# Shaping a nanobody against the endoribonuclease YoeB

The starting design is a 125-residue nanobody modelled against the bacterial endoribonuclease YoeB, lying across several of its strands and the neighbouring loops.

Target sequence: MRLVSDRSAWDDCTHWQTTDRKVLQRINTLIDAALRDPLDGIGKPEQLKYGAAGAWSRRITEEHRLVYLVDGEDLIILQARYHY

Starting nanobody: QVQLQESGGGLVQPGSSLRLSCAASGFDFDEYHMHWVRQAPGKGPEWVSIITFTGSSTNYATSVKGRFSISRDNPSKTLYLQMNSLRPEDSAVYYCARLKFILRDGEIEGAFDYRGQGTQVTVSS

Predicted structure:
């Protein structure tokens, strides 16, 4: 699968690079798992209900989620910070 | 300063088509995924569509899939939504947006980053 990220999702990752590198390592582990199997694996992947067909989240921490969209061969990273 | 300005809405009959436009400025438009969101009176926002920053991938809410088409022109910093086979339930204010999702217990509750003022679409006989 191809990994696709916009500036917004990239800025989430660079936030973690300067703030908490262990969180960034967790994000990279979750992305690798999602690239192998977007629907199953670590981080309790859940399909999101709000309007976005193919959108999923995986748990980074209690407070933060990795949000991604699956579109054919593309894994599109939407967000890697916050969940509220 | 990020600015988004939607246009192209109107009053149309069921089965009609409309093309919405969104002019973007104040940010590097070609570096961001872009979205359409709509809001009917008395309801919360409903996500409609996404297009990736290159335009290579698109996706749609199930309620509009097969009828709506999102596109973008990065040189002119413009986002589009082609809406075909319009129905009364499509009546809403439509916003183009750069989103940051708000999640609640594994659900997207809403989306905040930047959006425009919106353009009204009304589908009635």
């Amino acid at each position: 699968m191809r990994l696709v990220s916009d500036r917004s999702a990239w800025d989430d990752c660079t936030h973690w690079q300067t703030t908490d590198r262990k969180v960034l390592q967790r994000i990279n582990t979750l992305i690798d798992a999602a690239l192998r199997d977007p629907l199953d694996g670590i981080g309790k992947p859940e399909q999101l209900k709000y309007g976005a067909a193919g959108a999923w989240s995986r748990r980074i921490t209690e407070e933060h989620r990795l949000v991604y969209l699956v579109d054919g061969e593309d894994l599109i990273i939407l967000q890697a910070r916050y969940h509220y | 300063q990020v600015q988004l300005q939607e246009s192209g809405g109107g009053l149309v009959q069921p089965g009609s088509s409309l093309r919405l436009s969104c002019a973007a400025s104040g940010f590097d438009f070609d570096e961001y995924h872009m979205h359409w969101v709509r809001q009917a009176p008395g309801k919360g926002p409903e996500w409609v569509s996404i297009i990736t920053f290159t335009g290579s991938s698109t996706n749609y809410a199930t309620s509009v899939k097969g009828r709506f088409s999102i596109s973008r022109d990065n040189p002119s910093k413009t986002l589009y939504l082609q809406m075909n086979s319009l129905r009364p339930e499509d009546s809403a204010v439509y916003y183009c947006a750069r989103l940051k999702f708000i999640l609640r217990d594994g659900e997207i509750e809403g989306a905040f980053d930047y959006r425009g003022q919106g353009t009204q679409v009304t589908v009635s006989s």

Numbering is sequential along each chain and follows no antibody scheme. The binder's CDR1 loop meets target Asp6, Arg7 and Ser8, while CDR2 covers target Leu69, Asp71, Asp74 and Ile76. CDR3 stretches from target Val67, Leu78 and Gln79 to the loop around Leu48 and the C-terminal tail.

All structures and binding effects here are computed, not measured. Each mutant is made from the best design so far, the incumbent, and compared with it.

## 1. His33Leu, Ser57Ile and Lys100Thr

Do His33Leu, Ser57Ile and Lys100Thr strengthen the binder's hold on the target?

Prediction: No, binding gets weaker. Originally, His33 hydrogen-bonds to target Asp6, Ser57 to target Asp74, and Lys100 to target Ser8, with a salt bridge to target Asp12. The mutant cannot be placed reliably. Losing polar partners may explain this, but no single change can be blamed.

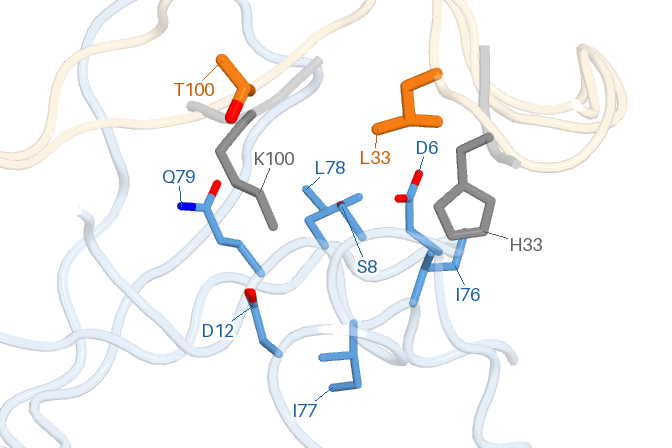
His33Leu and Lys100Thr near target Asp6, Ser8 and Asp12, with old side chains gray, new ones orange and target residues blue. Here and below, any dashes link polar atoms that lie close in one sampled model; some don't hold up in repeat predictions, and the text doesn't count them.

## 2. His33Phe

Is His33Phe worth synthesizing if the goal is tighter binding?

Prediction: No, it probably binds worse. In CDR1, His33 rests against target Asp6 and Ile76 and hydrogen-bonds to the Asp6 backbone. Phenylalanine yields no dependable pose, suggesting that a ring without histidine's polar nitrogens is a poor substitute.

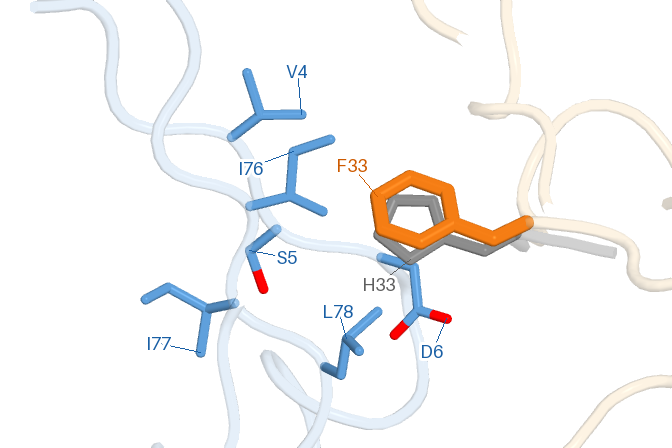
His33Phe beside target Asp6, Ile76 and Ile77.

## 3. Arg104Lys and Ile108Met

Do Arg104Lys and Ile108Met cost anything in binding?

Prediction: No, the mutant gains binding and becomes the incumbent. In CDR3, Lys104 only grazes target Tyr84, where arginine made a backbone hydrogen bond. Flexible Met108 lies against target Tyr50, whereas isoleucine met target Leu48. Binder His33 and Ser57 also gain hydrogen bonds, to the target's Ile77 backbone and Asp71 respectively, so the benefit may reflect a wider settling of the interface.

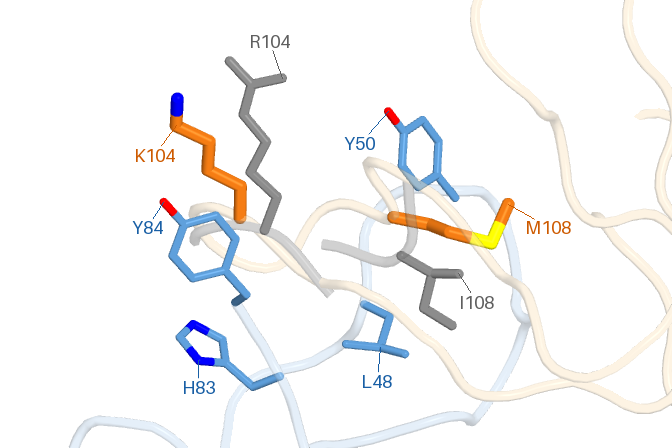
Ile108Met and Arg104Lys with target Leu48, Tyr50 and Tyr84.

## 4. Tyr32Phe, Leu103Ile and Lys104Asn

Does the mutant with Tyr32Phe, Leu103Ile and Lys104Asn gain or lose affinity?

Prediction: It loses affinity. Phe32 preserves the packing against target Arg7 and Ser8. Ile103 still meets target Leu48 and His83 but gives up leucine's backbone bond to target Tyr84. Asn104 has no lasting contact, and binder Phe101 leaves target Val67. A loosened CDR3 is a plausible cause.

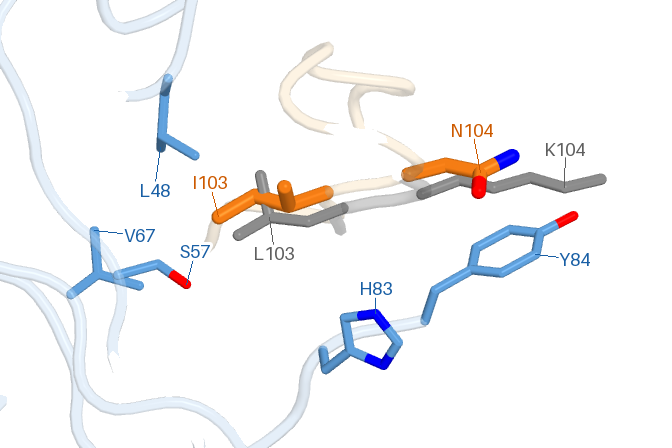
Leu103Ile and Lys104Asn near target Leu48, His83 and Tyr84.

## 5. Glu31Asp and Lys104Trp

Do Glu31Asp and Lys104Trp enhance affinity over the incumbent?

Prediction: No, it is greatly diminished. In the incumbent, Glu31 forms a salt bridge and a backbone bond with target Arg7, and Lys104 brushes target Tyr84. The mutant has no trustworthy pose, so it is unclear whether the shorter acid, the bulky indole or both are responsible.

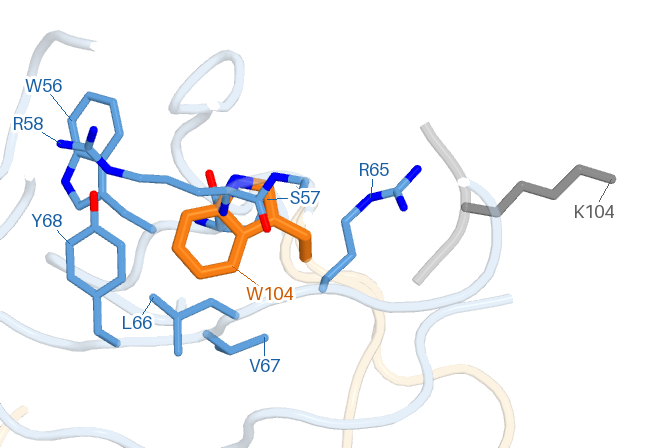
Lys104Trp, with the mutant laid onto the earlier design's pose, near target Trp56, Ser57, Arg65 and Val67.

## 6. Tyr32Leu and Phe101Trp

Would a mutant with Tyr32Leu and Phe101Trp bind better or worse than the incumbent?

Prediction: Far worse. Tyr32 lies against target Arg7 and Ser8, and Phe101 against target Val67, Leu78 and Gln79. With both replaced, no convincing complex emerges. Tryptophan may be too large for that patch, though losing the ring at binder position 32 could also matter.

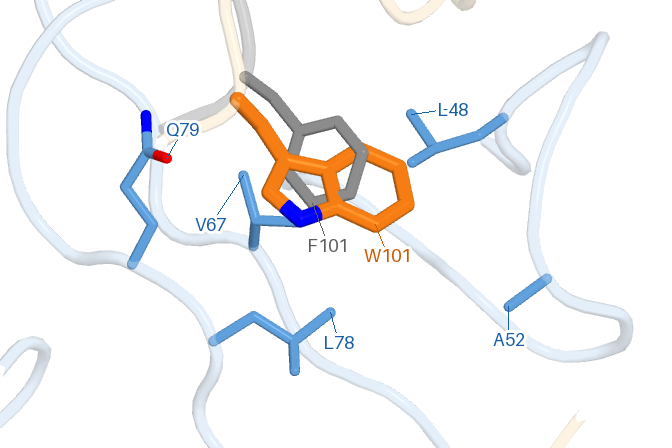
Phe101Trp among target Leu48, Val67, Leu78 and Gln79.

## 7. Phe101Asn

Does Phe101Asn strengthen the binder's grip?

Prediction: No, binding gets much weaker, and the binder's placement becomes uncertain. Small, polar asparagine probably cannot cover the hydrophobic target residues Val67 and Leu78 as the phenyl ring does. This lone change points to CDR3 position 101 as an anchor.

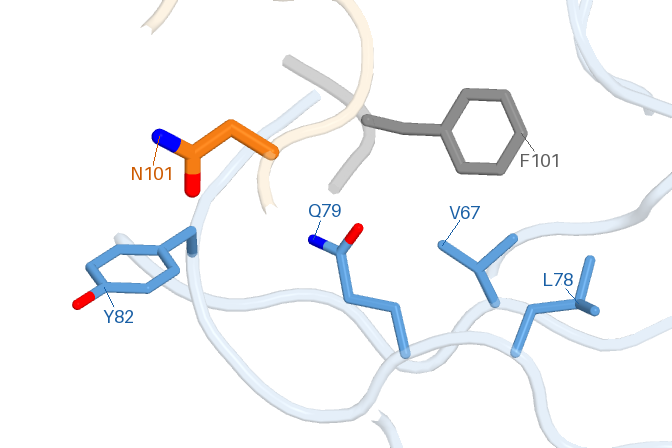
Phe101Asn facing target Val67, Leu78 and Gln79.

## 8. His33Arg

Is His33Arg worth making for tighter binding?

Prediction: No, it probably binds far worse. The incumbent's His33 fits against target Asp6 and Ile76 and hydrogen-bonds to the backbone of target Ile77. Arginine might seem a good partner for the aspartate, yet it gives no reliable pose. Its length may be unsuited to a site that accommodates a compact ring.

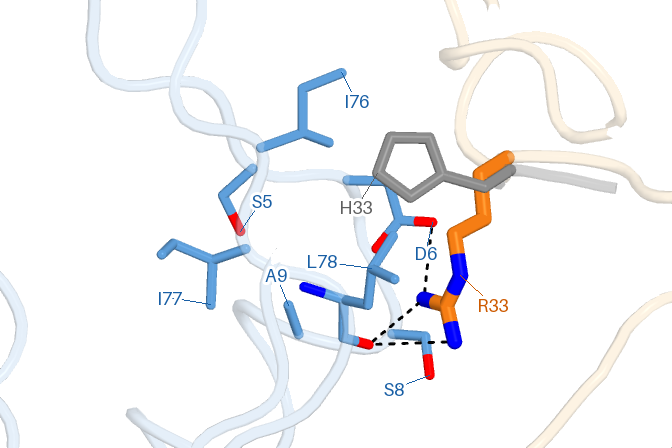
His33Arg near target Asp6, Ile76 and Ile77.

## 9. Phe101Tyr

Does Phe101Tyr cost any binding?

Prediction: No, it gains a great deal and becomes the incumbent. Tyr101 keeps the contacts with target Val67, Leu78 and Gln79 and adds target Leu48. Binder Met108 now meets target Leu48 and Ser57 and bonds to the backbone of target Lys49, although binder Lys100 lets go of target Ser8 and Asp12. The new hydroxyl shows no hydrogen bond to the target, so the gain may come from a snugger CDR3.

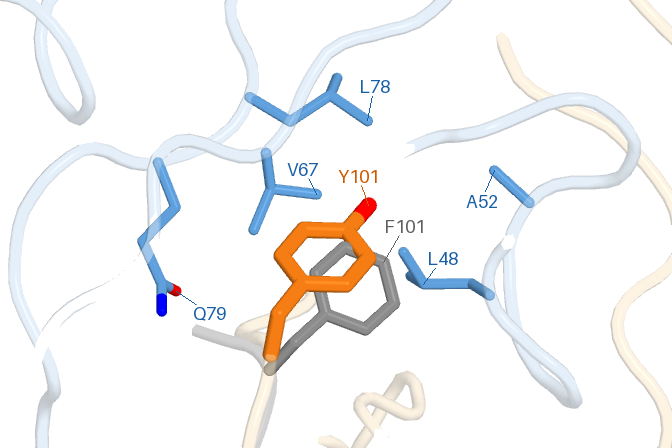
Phe101Tyr among target Leu48, Val67, Leu78 and Gln79.

## 10. Ile102Tyr and Met108Leu

Do Ile102Tyr and Met108Leu raise or lower affinity?

Prediction: The mutant loses affinity heavily. Tyr102 touches target Tyr82, as isoleucine does. Leu108 retains target Leu48 and Arg65 but loses target Ser57 and the Lys49 backbone bond, while binder Glu109 and Gly110 lose their contacts with target Tyr50. Branched leucine may seat this stretch less well, though the two changes cannot be separated.

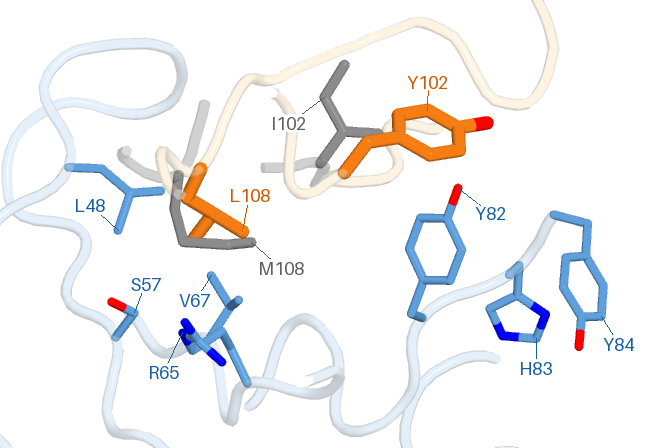
Met108Leu and Ile102Tyr with target Leu48, Ser57, Arg65 and Tyr82.

## 11. His33Asn, Tyr101Met and Met108Tyr

Does combining His33Asn, Tyr101Met and Met108Tyr enhance affinity?

Prediction: No, it is sharply diminished, and the binder shifts. Asn33 keeps target Asp6 but loses Ile76. Met101 reaches target Ala52 but leaves Leu48 and Val67, and Tyr108 trades methionine's contacts for target Gly51. Binder Lys100 regains target Ser8 and Asp12, which apparently cannot offset so much lost hydrophobic packing.

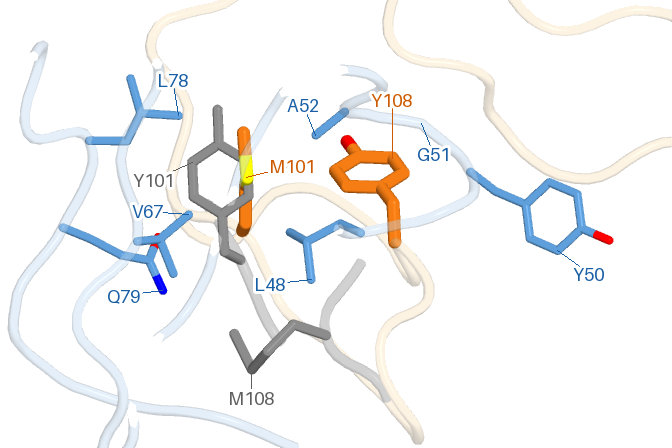
Tyr101Met and Met108Tyr near target Leu48, Gly51, Ala52 and Leu78.

## 12. Lys100Phe

Would the Lys100Phe mutant bind better or worse than the incumbent?

Prediction: Much worse. Here Lys100 hydrogen-bonds to the backbone of the target's last residue, Tyr84. A phenyl ring cannot do that, and only skims target Gln79 and His83. Binder Met108 and Glu109 also lose contacts, suggesting that the disturbance spreads along CDR3.

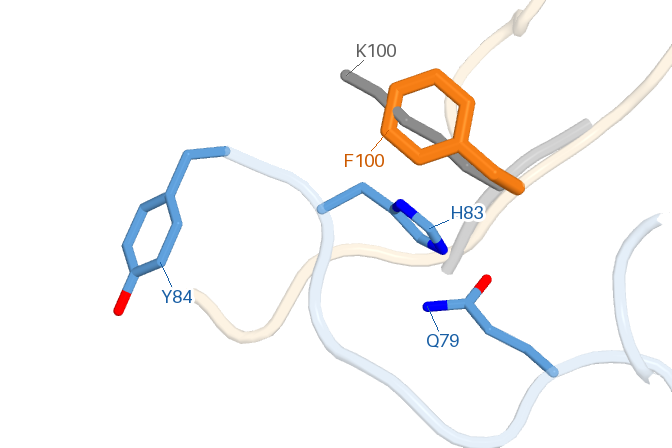
Lys100Phe beside target Gln79, His83 and Tyr84.

## 13. Asp113Glu

Does Asp113Glu strengthen the hold on the target?

Prediction: No, binding stays roughly where it is, and the incumbent remains. Neither acid at this CDR3 position makes a lasting contact with the target, which probably explains why extra length with the same charge matters little.

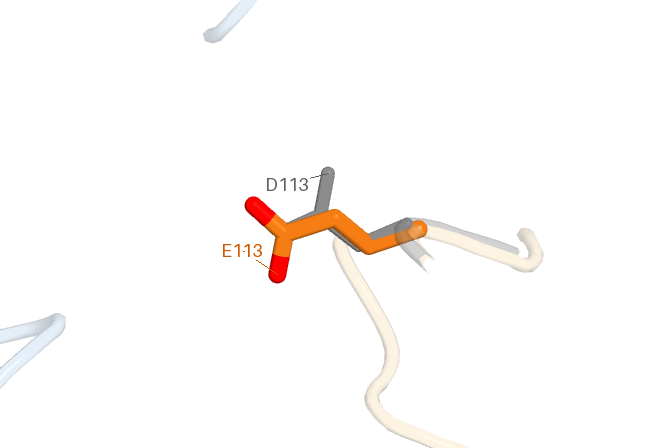
Asp113Glu, with no target residue close enough to be drawn.

## 14. Glu107Thr

Is Glu107Thr worth synthesizing for a tighter complex?

Prediction: No, it probably binds worse. In CDR3, Glu107 only lightly touches target Lys49, whereas threonine settles against it. The contacts do not explain the loss, though removing a negative charge near lysine could weaken longer-range attraction.

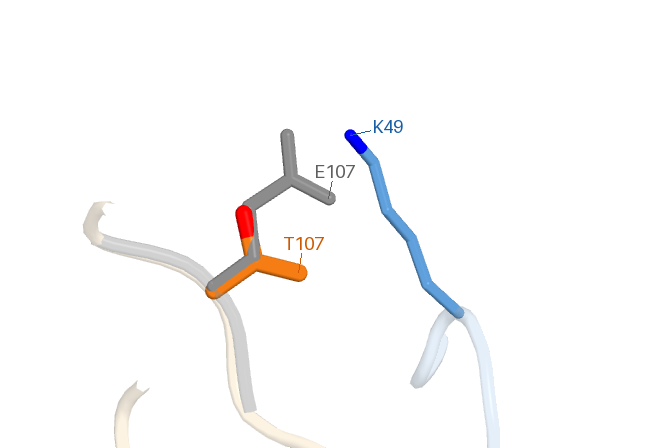
Glu107Thr next to target Lys49.

## 15. Glu31Asp

Does Glu31Asp on its own cost anything?

Prediction: Yes, binding weakens. Asp31 keeps both the backbone bond and the salt bridge to target Arg7 and even adds packing against it, so the contacts offer no clear reason. The shorter side chain may hold CDR1 in a less comfortable geometry.

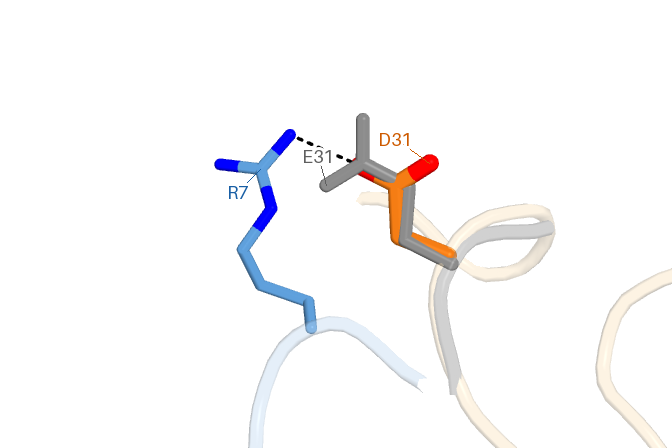
Glu31Asp next to target Arg7.

## 16. Thr52Ile, Thr58Ala and Gly110Ile

Does the mutant with Thr52Ile, Thr58Ala and Gly110Ile gain or lose affinity?

Prediction: It gains affinity and becomes the incumbent. In CDR2, Ile52 keeps threonine's contact with target Ile76, and Ala58 remains at the fringe of target Asp71. Ile110 exchanges glycine's backbone bond to target Tyr50 for glancing contact with Tyr50, Gly51 and Ala52. Binder Met108 loses target Lys49 and Ser57. A better hydrophobic match at target Ile76 may outweigh these losses, but no change is tested alone.

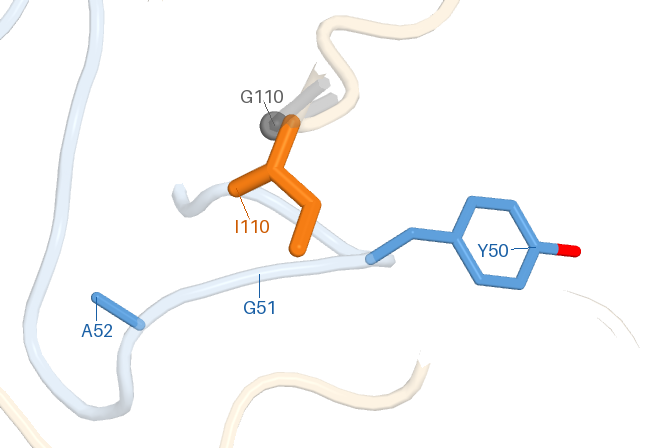
Gly110Ile beside target Tyr50, Gly51 and Ala52.

## 17. Ser57Lys, Glu107Asp and Glu109Tyr

Do Ser57Lys, Glu107Asp and Glu109Tyr enhance affinity over the incumbent?

Prediction: No, it is comparable, and the changes are not kept. Lys57 swaps serine's hydrogen bond to target Asp71 for a salt bridge with target Asp74, but approaches the positive target Arg2. Asp107 turns packing against target Lys49 into a salt bridge, and Tyr109 meets target Tyr50 as glutamate does. Gains and penalties may cancel.

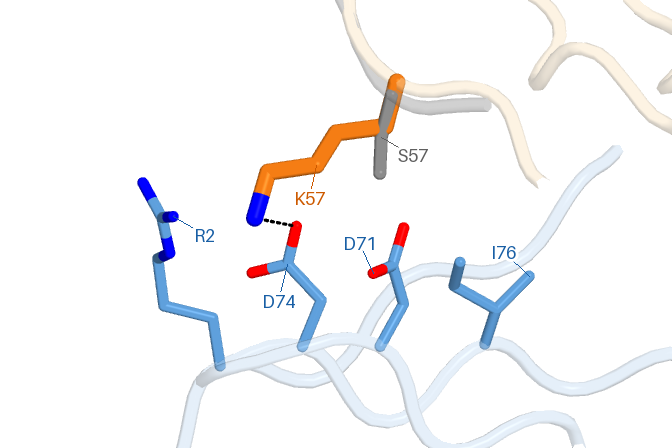
Ser57Lys among target Arg2, Asp71 and Asp74.

## 18. Ser57Glu

Would the Ser57Glu mutant bind the target better or worse than the incumbent?

Prediction: Far worse. In CDR2, Glu57 forms a salt bridge with target Arg2, but loses serine's hydrogen bond and brings a negative charge close to target Asp71 and Asp74. Repulsion from these acids probably dominates.

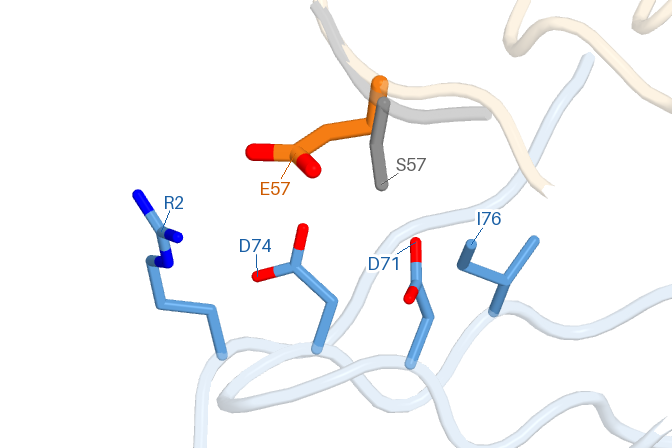
Ser57Glu among target Arg2, Asp71 and Asp74.

## 19. Lys100Phe and Tyr101Phe

Do Lys100Phe and Tyr101Phe strengthen the binder's hold?

Prediction: No, binding gets weaker. Phe100 rests on target His83, which lysine only brushes, and Phe101 keeps tyrosine's contacts. Binder Ala58 gains a hydrogen bond to target Asp71, while binder Asn59 loses one to target Ala53. These contacts explain little, but the result agrees with the earlier single changes favoring Lys100 and Tyr101.

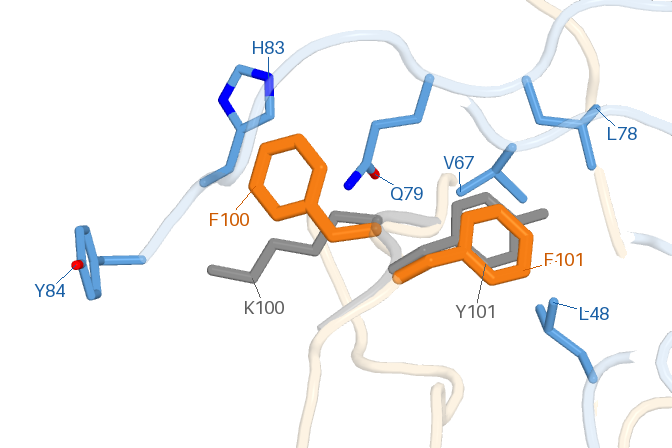
Tyr101Phe and Lys100Phe near target Leu48, Val67, Leu78 and His83.

## Which design comes out ahead?

The best design is mutant 16, which carries Thr52Ile, Thr58Ala, Phe101Tyr, Arg104Lys, Ile108Met and Gly110Ile. It is predicted to bind far better than the start, and its interface is modelled with confidence.

Final nanobody: QVQLQESGGGLVQPGSSLRLSCAASGFDFDEYHMHWVRQAPGKGPEWVSIIIFTGSSANYATSVKGRFSISRDNPSKTLYLQMNSLRPEDSAVYYCARLKYILKDGEMEIAFDYRGQGTQVTVSS

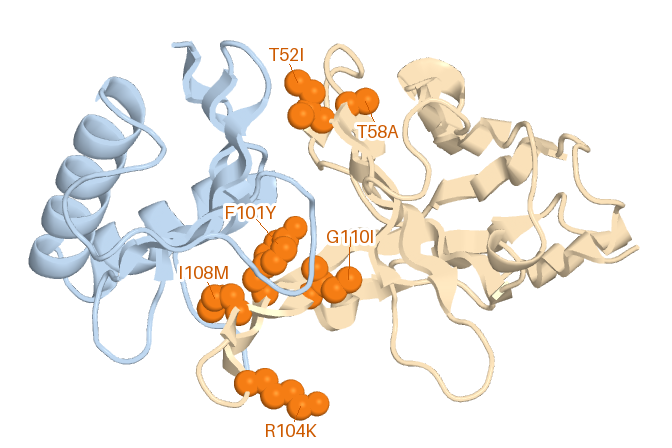
The whole final complex, with the target pale blue, the binder pale orange and the side chains that differ from the start as orange spheres.

## What does this target want from a binder?

The predictions favor tyrosine at binder position 101, covering target Leu48, Val67 and Leu78 while its backbone bonds to target Gln79. Phenylalanine does less well there, and asparagine far less. Elsewhere in CDR3, they favor Lys100 near the target's tail and an acid at 107 near target Lys49. Met108 against target Leu48 and Arg65, and Ile52 against target Ile76, also appear suitable, although each arrives with other changes.

In CDR1, the predictions favor Glu31 paired with target Arg7 and compact, polar His33 between target Asp6 and Ile76. In CDR2, small, neutral Ser57 suits the mixed charges around target Asp71.

The changes to avoid on the binder are phenylalanine or arginine at 33, glutamate at 57, phenylalanine at 100 and loss of the ring at 101. Even shortening the acid at 31, with its salt bridge intact, is predicted to weaken binding.